Mutating a minibinder against an SIS domain protein

A phenylalanine sat on one helix of the target, with a lysine beside it and an aspartate about a turn away, so that an oily ring and two opposite charges shared one small patch. The target was an SIS domain-containing protein from Faecalibaculum rodentium, and the binder was a helical design of 67 residues.

Target sequence: MINKLRVMHADVISKTVDLISIGQLEAIVRRIREASVVDIIAFDVNAALADYASQYFFQVGKICNVYEDINQQLMLAMYARPQDHVIFILSRSGLSPRVLKTCRQLKANRQYAVAVTGQPGDELNCYCAHVLHALFKDDFREMGDLTFFTSAKFLFDCLINLYCTANYDEVLEKEKRYNDLYIEEPF

Starting binder: LEEFIKSLNPRERRMFPHFSHFYDFYMAEISGADDDDDDDDDEAKRRREKAEKFFIRLFQKAIELAN

In silico complex, binder last:
């Protein structure tokens, strides 16, 4: 007997593959390599996804901070040095006034912003360097979060694995340096 | 996949072990829907081939970035 949830999960991932531009992922990874910090702007359940991605970025040697508070998100958009940050913003709809206000501030301050959204559109394309399309197509609004979470998690997994694999020698060197710090004597 | 792996030089092959765990995880996730049920064999095969091609291209992009 087939599990309906397992079938839906597999289908979401397969359809997300169709939405991915590897060229966009490459461009973002090139910028992440240059940046000191990755940031993720997220709310509610999307903050849980952001925390997952943040932990994964840390594991591959990239500092990643999550911003849930709207005031801190606006301050990030204003104060971050654009060359030092890559700033993700997670939004299922991409249309809330809060999200759009934050994106306008990101643009006004020339931040390298990457939207991850279920409803890409011209406004986000105007404000962000990239808009990554996560699948959001569900007959029932309550199930839309499950679909978006699965799709967006896969997008982050692809991006972070591309980064880690592309920088494998550097990641190993950082790991070695960190291990030496634990057991070092004259360091 | 095996043909692709054989094409890798020693440096590129050293990069693959981490990526292979990611690849195996998601290929299993995609293939899990193809268990003993009503899925069309041709559709299931298309999904698997599409995903494999995508991951190979993603790893090839990682190689380009590493150079």
């Amino acid at each position: 007997m087939i599990n309906k949830l397992r079938v839906m999960h597999a289908d979401v991932i397969s359809k997300t593959v169709d939405l991915i531009s590897i060229g966009q992922l490459e461009a973002i990874v090139r910028r992440i390599r240059e940046a000191s910090v990755v940031d993720i702007i997220a709310f509610d359940v999307n903050a849980a996804l952001a925390d997952y991605a943040s932990q994964y970025f840390f594991q591959v040697g990239k500092i990643c901070n999550v911003y849930e508070d709207i005031n801190q998100q606006l301050m990030l958009a204003m104060y971050a040095r654009p060359q030092d940050h890559v700033i993700f913003i997670l939004s299922r709809s991409g249309l809330s006034p809060r999200v759009l206000k934050t994106c306008r501030q990101l643009k006004a301050n020339r931040q390298y912003a990457v939207a991850v959204t279920g409803q890409p559109g011209d406004e986000l394309n105007c404000y962000c360097a990239h808009v990554l399309h996560a699948l959001f197509k569900d007959d029932f609004r309550e199930m839309g979060d499950l679909t978006f979470f699965t799709s967006a998690k896969f997008l982050f997994d692809c991006l972070i694995n591309l980064y880690c694999t592309a920088n494998y020698d550097e990641v190993l060197e950082k790991e070695k340096r960190y291990n030496d710090l634990y057991i070092e004597e004259p360091f | 996949l095996e043909e692709f792996i054989k094409s890798l030089n020693p440096r590129e092959r050293r990069m693959f072990p981490h990526f292979s765990h990611f690849y195996d995880f998601y290929m299993a996730e995609i293939s899990g829907a193809d268990d003993d049920d009503d899925d069309d064999d041709d559709e299931a095969k298309r999904r698997r081939e599409k995903a494999e091609k995508f991951f190979i291209r993603l790893f090839q992009k990682a190689i380009e970035l590493a150079n």

Every structure and outcome here was computed, so what is said about binding is prediction and not measurement. Binder residues are given by position, while names such as F154, that phenylalanine, always belong to the target.

The binder met this largely helical site with its second and third helices. Each mutant was built on the current lead, initially the starting design, and compared with it. Its mutations were carried forward only if it became the new lead.

Mutant 1. Changing Y to E at position 26, K to F at 50 and R to H at 57 was predicted to be very harmful. The tyrosine had lain against I13, F154 and D157 and hydrogen-bonded to K153 and D157. Glutamate kept only the F154 contact and brought a negative charge near D157. Phenylalanine at 50 reached V17 but gave up hydrogen bonds to S14 and a salt bridge with D18, while position 57 still touched I22. Either polar loss could have been costly.

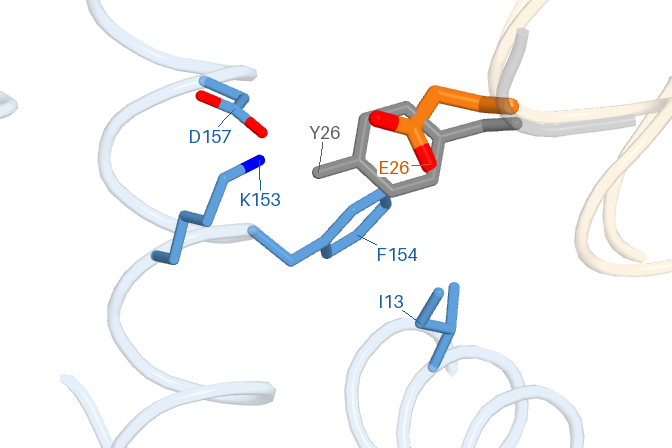
Y to E at position 26 beside I13, K153, F154 and D157, with the old side chain gray, the new one orange and target residues blue. In every panel, a dashed line is a polar contact in that particular model; the text counts only contacts that most of the models share.

Mutant 2. With R to H at position 14, F to S at 19, F to N at 22 and D to V at 37, the design was expected to be a much weaker binder. The ring at 22 had covered D157, C158 and N161, whereas asparagine made just a hydrogen bond to Y56. Histidine at 14 traded the salt bridge with D169 for a backbone hydrogen bond to Y168. Positions 19 and 37 had offered little or no contact, so the lost ring at 22 and charge at 14 were the likelier causes.

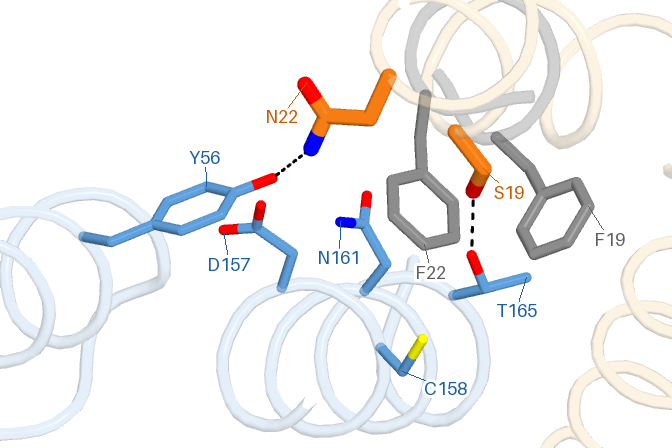
F to N at position 22 and F to S at 19, with Y56, D157, C158, N161 and T165.

Mutant 3. F to W at position 19, I to V at 30 and A to G at 62 were together predicted to be harmless, without displacing the lead. Valine still met I13, and tryptophan only grazed the target. Glycine loosened the contact that alanine had made with T165 and A166. A slightly smaller residue thus seemed tolerable at both 30 and 62.

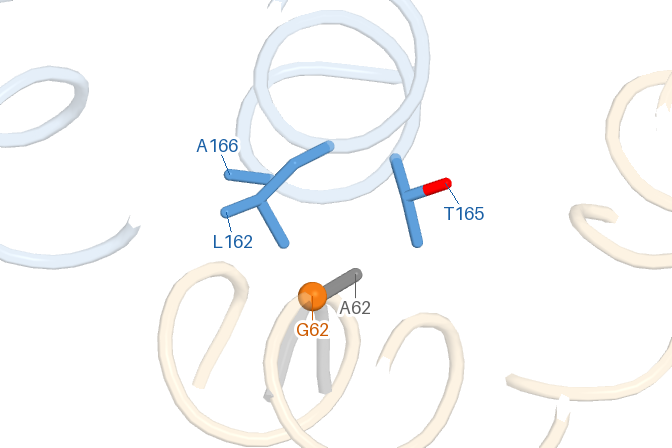
A to G at position 62, with L162, T165 and A166.

Mutant 4. A weaker binder was expected from F to V at position 22, D to Y at 35 and L to Y at 65. Valine reached only N161, leaving D157 and C158. Tyrosine at 65 stayed against V29, R30 and A166 but lost the leucine's contacts with E26 and L162, and loop position 35 made no lasting contact. Poorer filling of the surface at 22 or 65 was a plausible explanation.

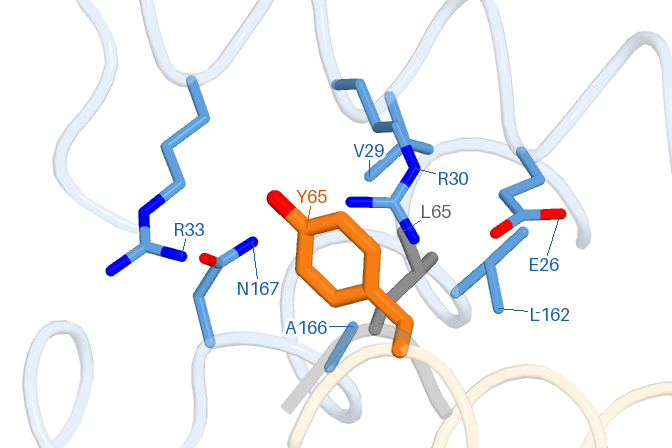
L to Y at position 65, with E26, V29, R30, R33, L162, A166 and N167.

Mutant 5. The combination of R to Q at position 11, I to E at 30 and A to R at 62 was predicted to be severely harmful. No reliable bound arrangement emerged, so new contacts could not be read. Position 11 had made no steady contact, but 30 had rested on I13 and 62 on T165 and A166. Putting charges into those close, largely nonpolar contacts may have disrupted the fit.

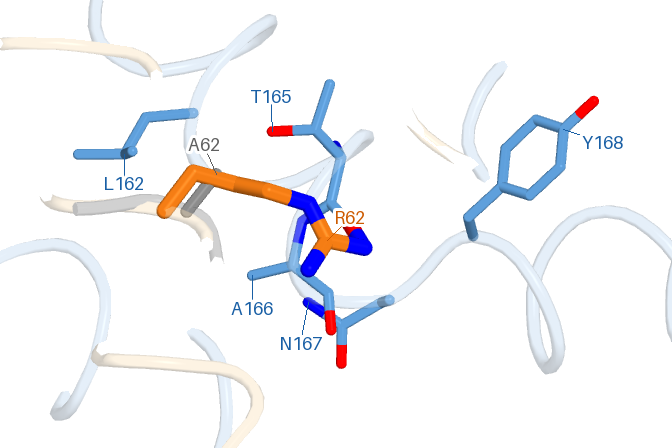
A to R at position 62, with L162, T165, A166, N167 and Y168.

Mutant 6. Changing H to M at position 18, A to Y at 28, A to G at 33 and E to A at 43 was predicted to be helpful, and all four mutations entered the new lead. Methionine gave up the histidine's hydrogen bond to N161, kept C164 and Y168, and extended to L172. A flexible, nonpolar chain plausibly suited that oily patch, although it was never tested alone. Glycine at 33 lost a contact with V7, and positions 28 and 43 stayed off the target. Elsewhere, position 15 gained Y168 and position 47 gained A10.

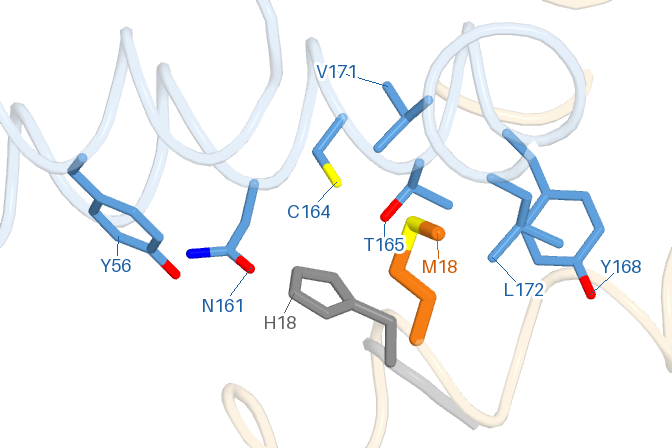
H to M at position 18, with Y56, N161, C164, T165, Y168, V171 and L172.

Mutant 7. R to E at position 14, R to F at 47 and F to Y at 55 gave what was expected to be a far weaker binder. Glutamate remained on Y168 but could not pair with the acidic D169 as arginine had. Phenylalanine at 47 added I13 to its contacts with A10 and S14, and tyrosine at 55 kept F154. Hydrogen bonds from position 32 to R6 and from 50 to the S14 backbone also disappeared. The added nonpolar contact apparently did not offset these polar losses.

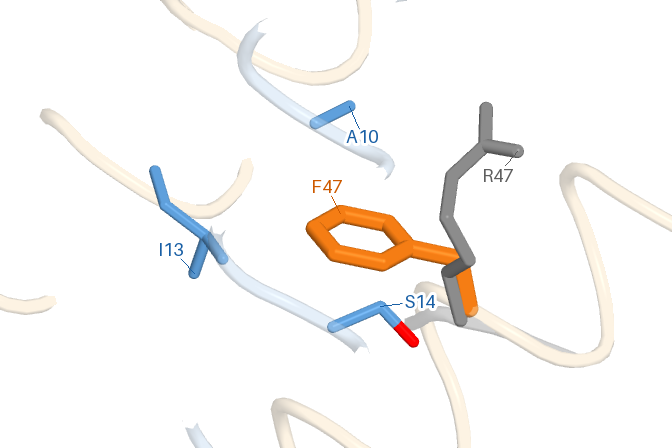
R to F at position 47, with A10, I13 and S14.

Mutant 8. Taken together, F to L at position 19, E to Q at 29 and D to W at 34 were predicted to be harmful. Glutamine lost the glutamate's hydrogen bond to H9 and lay against I13 instead. Leucine at 19 kept T165, and tryptophan at 34 found no stable partner. Farther along, the methionine at 18 shifted from Y168 and L172 to T165, which may have mattered more than the local changes.

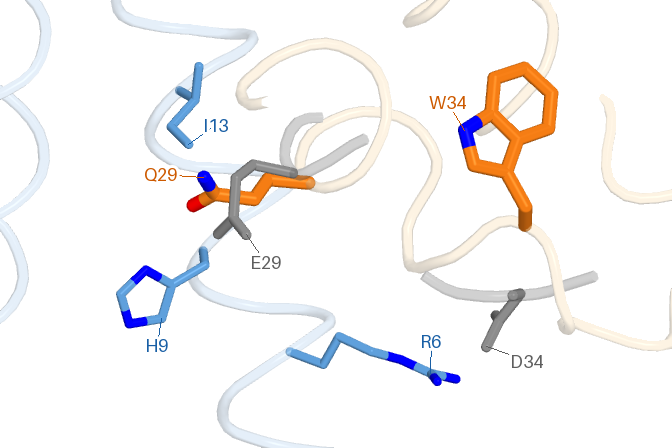
E to Q at position 29 and D to W at 34, with R6, H9 and I13.

Mutant 9. The design carrying F to R at position 22, F to W at 54, R to A at 57 and A to L at 66 was expected to be a much weaker binder. It could not be placed on the target with confidence. In the current lead, the ring at 54 fitted among V17, I20, I22 and C158, with 57 on I22 and 66 on A166. Crowding at 54 or 66 was possible, as was a penalty for replacing the ring at 22 with a charge.

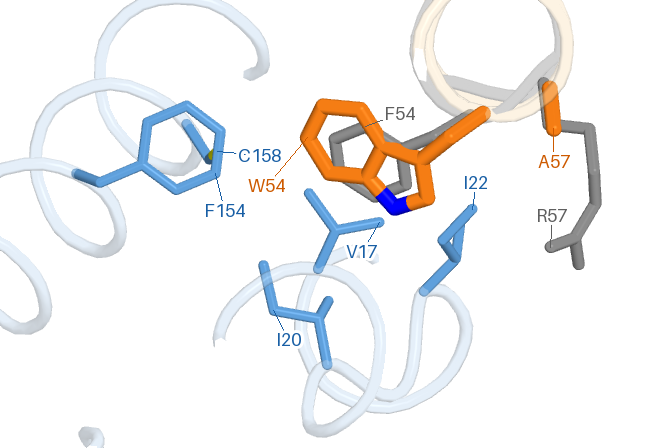
F to W at position 54 and R to A at 57, with V17, I20, I22, F154 and C158.

Mutant 10. I to L at position 5, H to N at 21, D to N at 24 and E to L at 29 were predicted to be harmless, and the lead stood. The first three lay outside the interface. Leucine at 29 exchanged the hydrogen bond to H9 for contact with I13. That bond therefore looked dispensable, and its loss alone was unlikely to explain mutant 8.

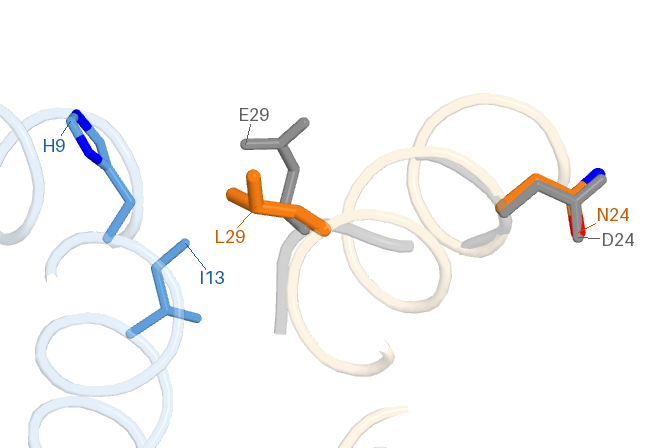
E to L at position 29 and D to N at 24, with H9 and I13.

Mutant 11. A far weaker binder was expected after E to T at position 29, I to F at 30, A to M at 62 and A to E at 66. Threonine moved from H9 to A10, and phenylalanine touched A10 as well as I13. Methionine at 62 met L162 and T165 but lost A166. Glutamate at 66 also left A166 and sat near the like charge of D169. Repulsion and excess bulk at the end of this helix were both reasonable suspects.

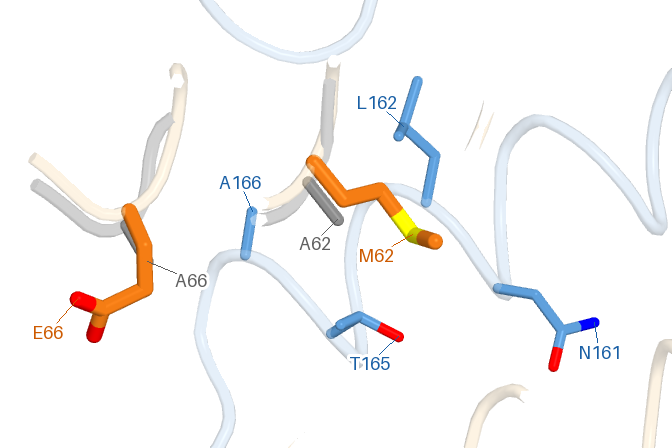
A to M at position 62 and A to E at 66, with N161, L162, T165 and A166.

Mutant 12. With I to L at position 5, E to I at 29, I to L at 30 and D to S at 34, the design was expected to bind about as well as the current lead, which was retained. Leucine at 30 reached both A10 and I13, while isoleucine at 29 left H9 and only brushed those two residues. Positions 5 and 34 made no steady contact, and the backbone bond from 32 to R6 was lost. Small gains and losses may have cancelled.

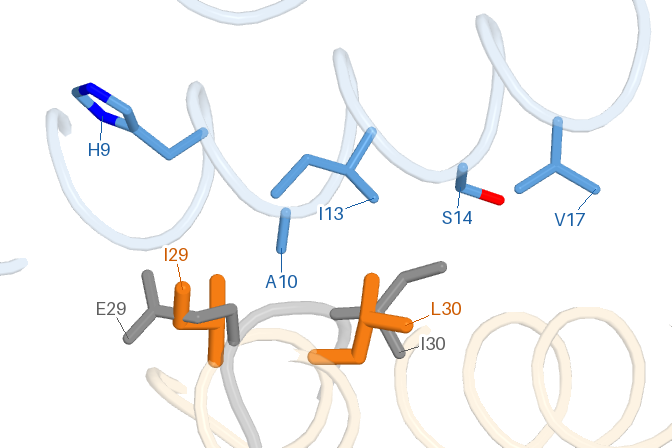
I to L at position 30 and E to I at 29, with H9, A10, I13, S14 and V17.

Mutant 13. R to Y at position 11, Y to M at 26, D to N at 34 and K to R at 50 were predicted to be very harmful. Methionine kept F154 but lost I13 and both of the tyrosine's hydrogen bonds. Arginine preserved the salt bridge with D18 but not the lysine's bonds to S14. Positions 11 and 34 remained marginal. Keeping only nonpolar character at 26 and charge at 50 seemed insufficient.

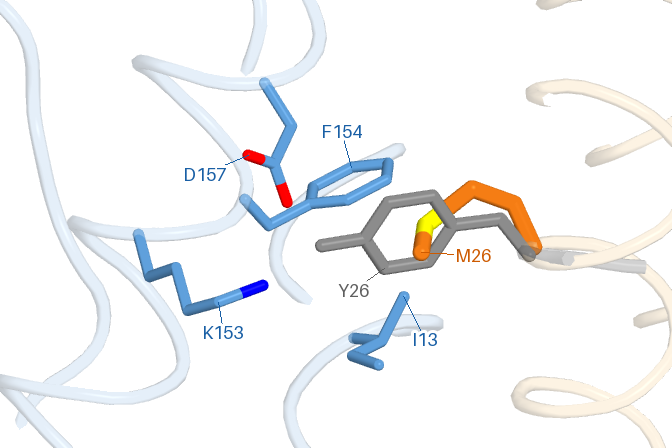
Y to M at position 26, with I13, K153, F154 and D157.

Mutant 14. Changing R to M at position 14, F to L at 22, E to D at 29 and L to K at 58 was expected to yield a much weaker binder. The model found no dependable binding position. The leucine at 58 had nestled among I22, C158 and L162, an unfavorable setting for a charged lysine. The ring at 22 and the partner for D169 at 14 were removed too, so no single cause could be assigned.

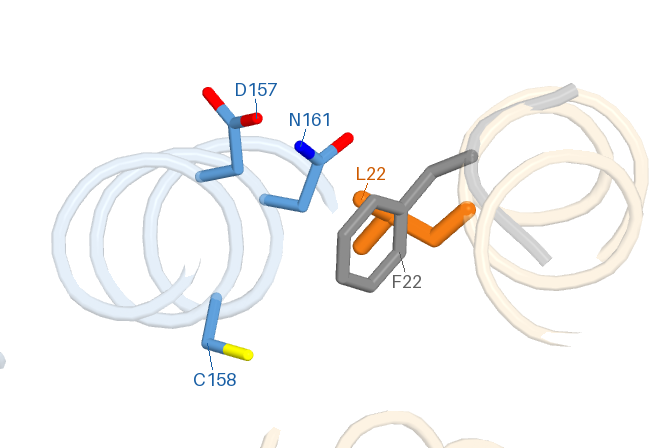
F to L at position 22, with the mutant laid onto the earlier design's pose beside D157, C158 and N161.

Mutant 15. The set of M to I at position 15, Y to H at 26, K to L at 50 and F to M at 55 was predicted to be strongly harmful. Histidine held F154 and a hydrogen bond to D157 but missed I13 and K153. Leucine at 50 touched V17 in place of S14 and D18. Position 15 lost T165, 55 kept F154, and the leucine at 58 slipped off I22 and C158. As in mutants 1 and 13, positions 26 and 50 changed together, so their effects could not be separated.

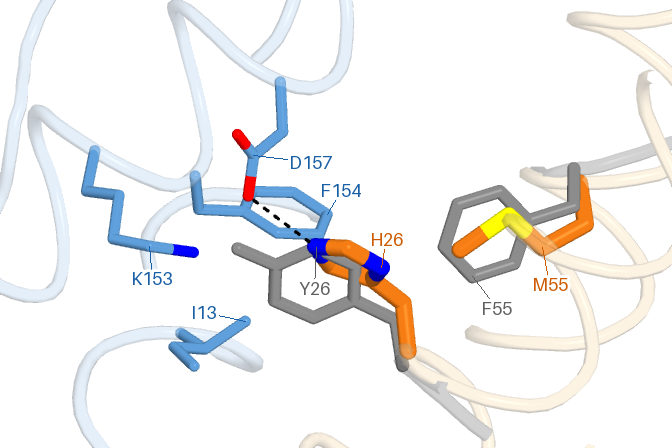
Y to H at position 26 and F to M at 55, with I13, K153, F154 and D157.

Mutant 16. F to W at position 16, P to D at 17 and I to L at 30 gave what was expected to be a stronger binder, and it became the lead. Leucine spread across A10, I13 and S14, where isoleucine had met only I13, and the ring at 54 gained F154. Positions 16 and 17 made no steady target contact. Since the same leucine had appeared in mutant 12 with no net gain, the contacts did not fully explain this result.

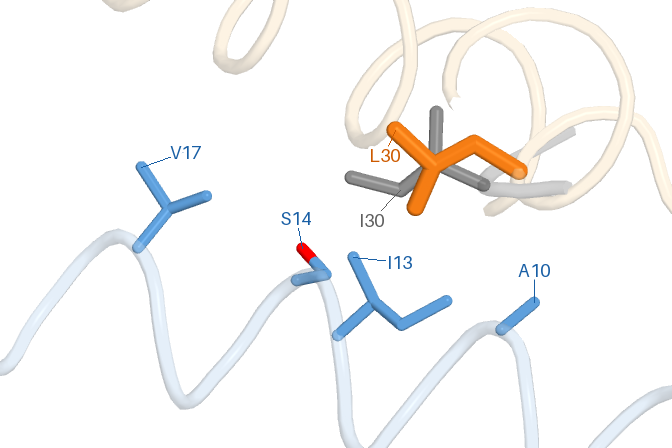
I to L at position 30, with A10, I13, S14 and V17.

That last mutant was the best design overall, carrying the mutations of mutants 6 and 16. It had a confidently modelled interface and was expected to be a stronger binder than the starting design.

Final binder: LEEFIKSLNPRERRMWDMFSHFYDFYMYELSGGDDDDDDDDDAAKRRREKAEKFFIRLFQKAIELAN

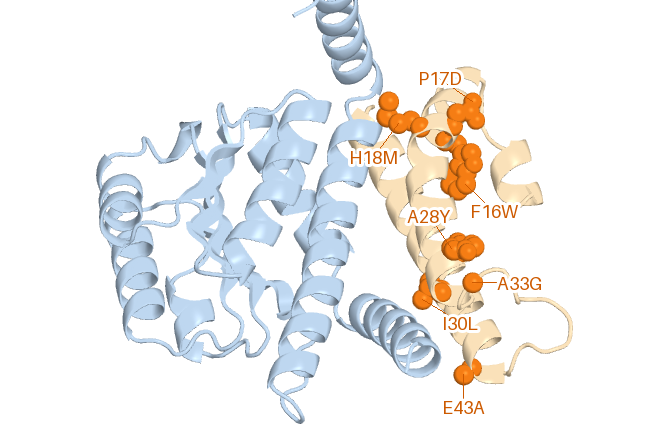
The final complex, with the target pale blue, the binder pale orange and side chains that differ from the start as orange spheres.

What the predictions favored on this target was a nonpolar core with well-placed polar partners, though every mutant combined several changes. The core had phenylalanine at 22 over D157, C158 and N161, phenylalanine at 54 and leucine at 58 around I22 and C158, and leucine at 65 against V29 and L162. At its edges, the favored design used methionine at 18 for Y168 and L172 and a medium-sized aliphatic residue at 30 for I13. The favored polar partners were tyrosine at 26, bridging K153 and D157 while resting on F154, lysine at 50 for S14 and D18, and an arginine near D169, supplied by position 14 at first and by 11 in the end. Position 29 accepted leucine or isoleucine. The predictions argued against bulk at 62 and 66, charges in the nonpolar contacts, and acidic side chains facing D157 or D169.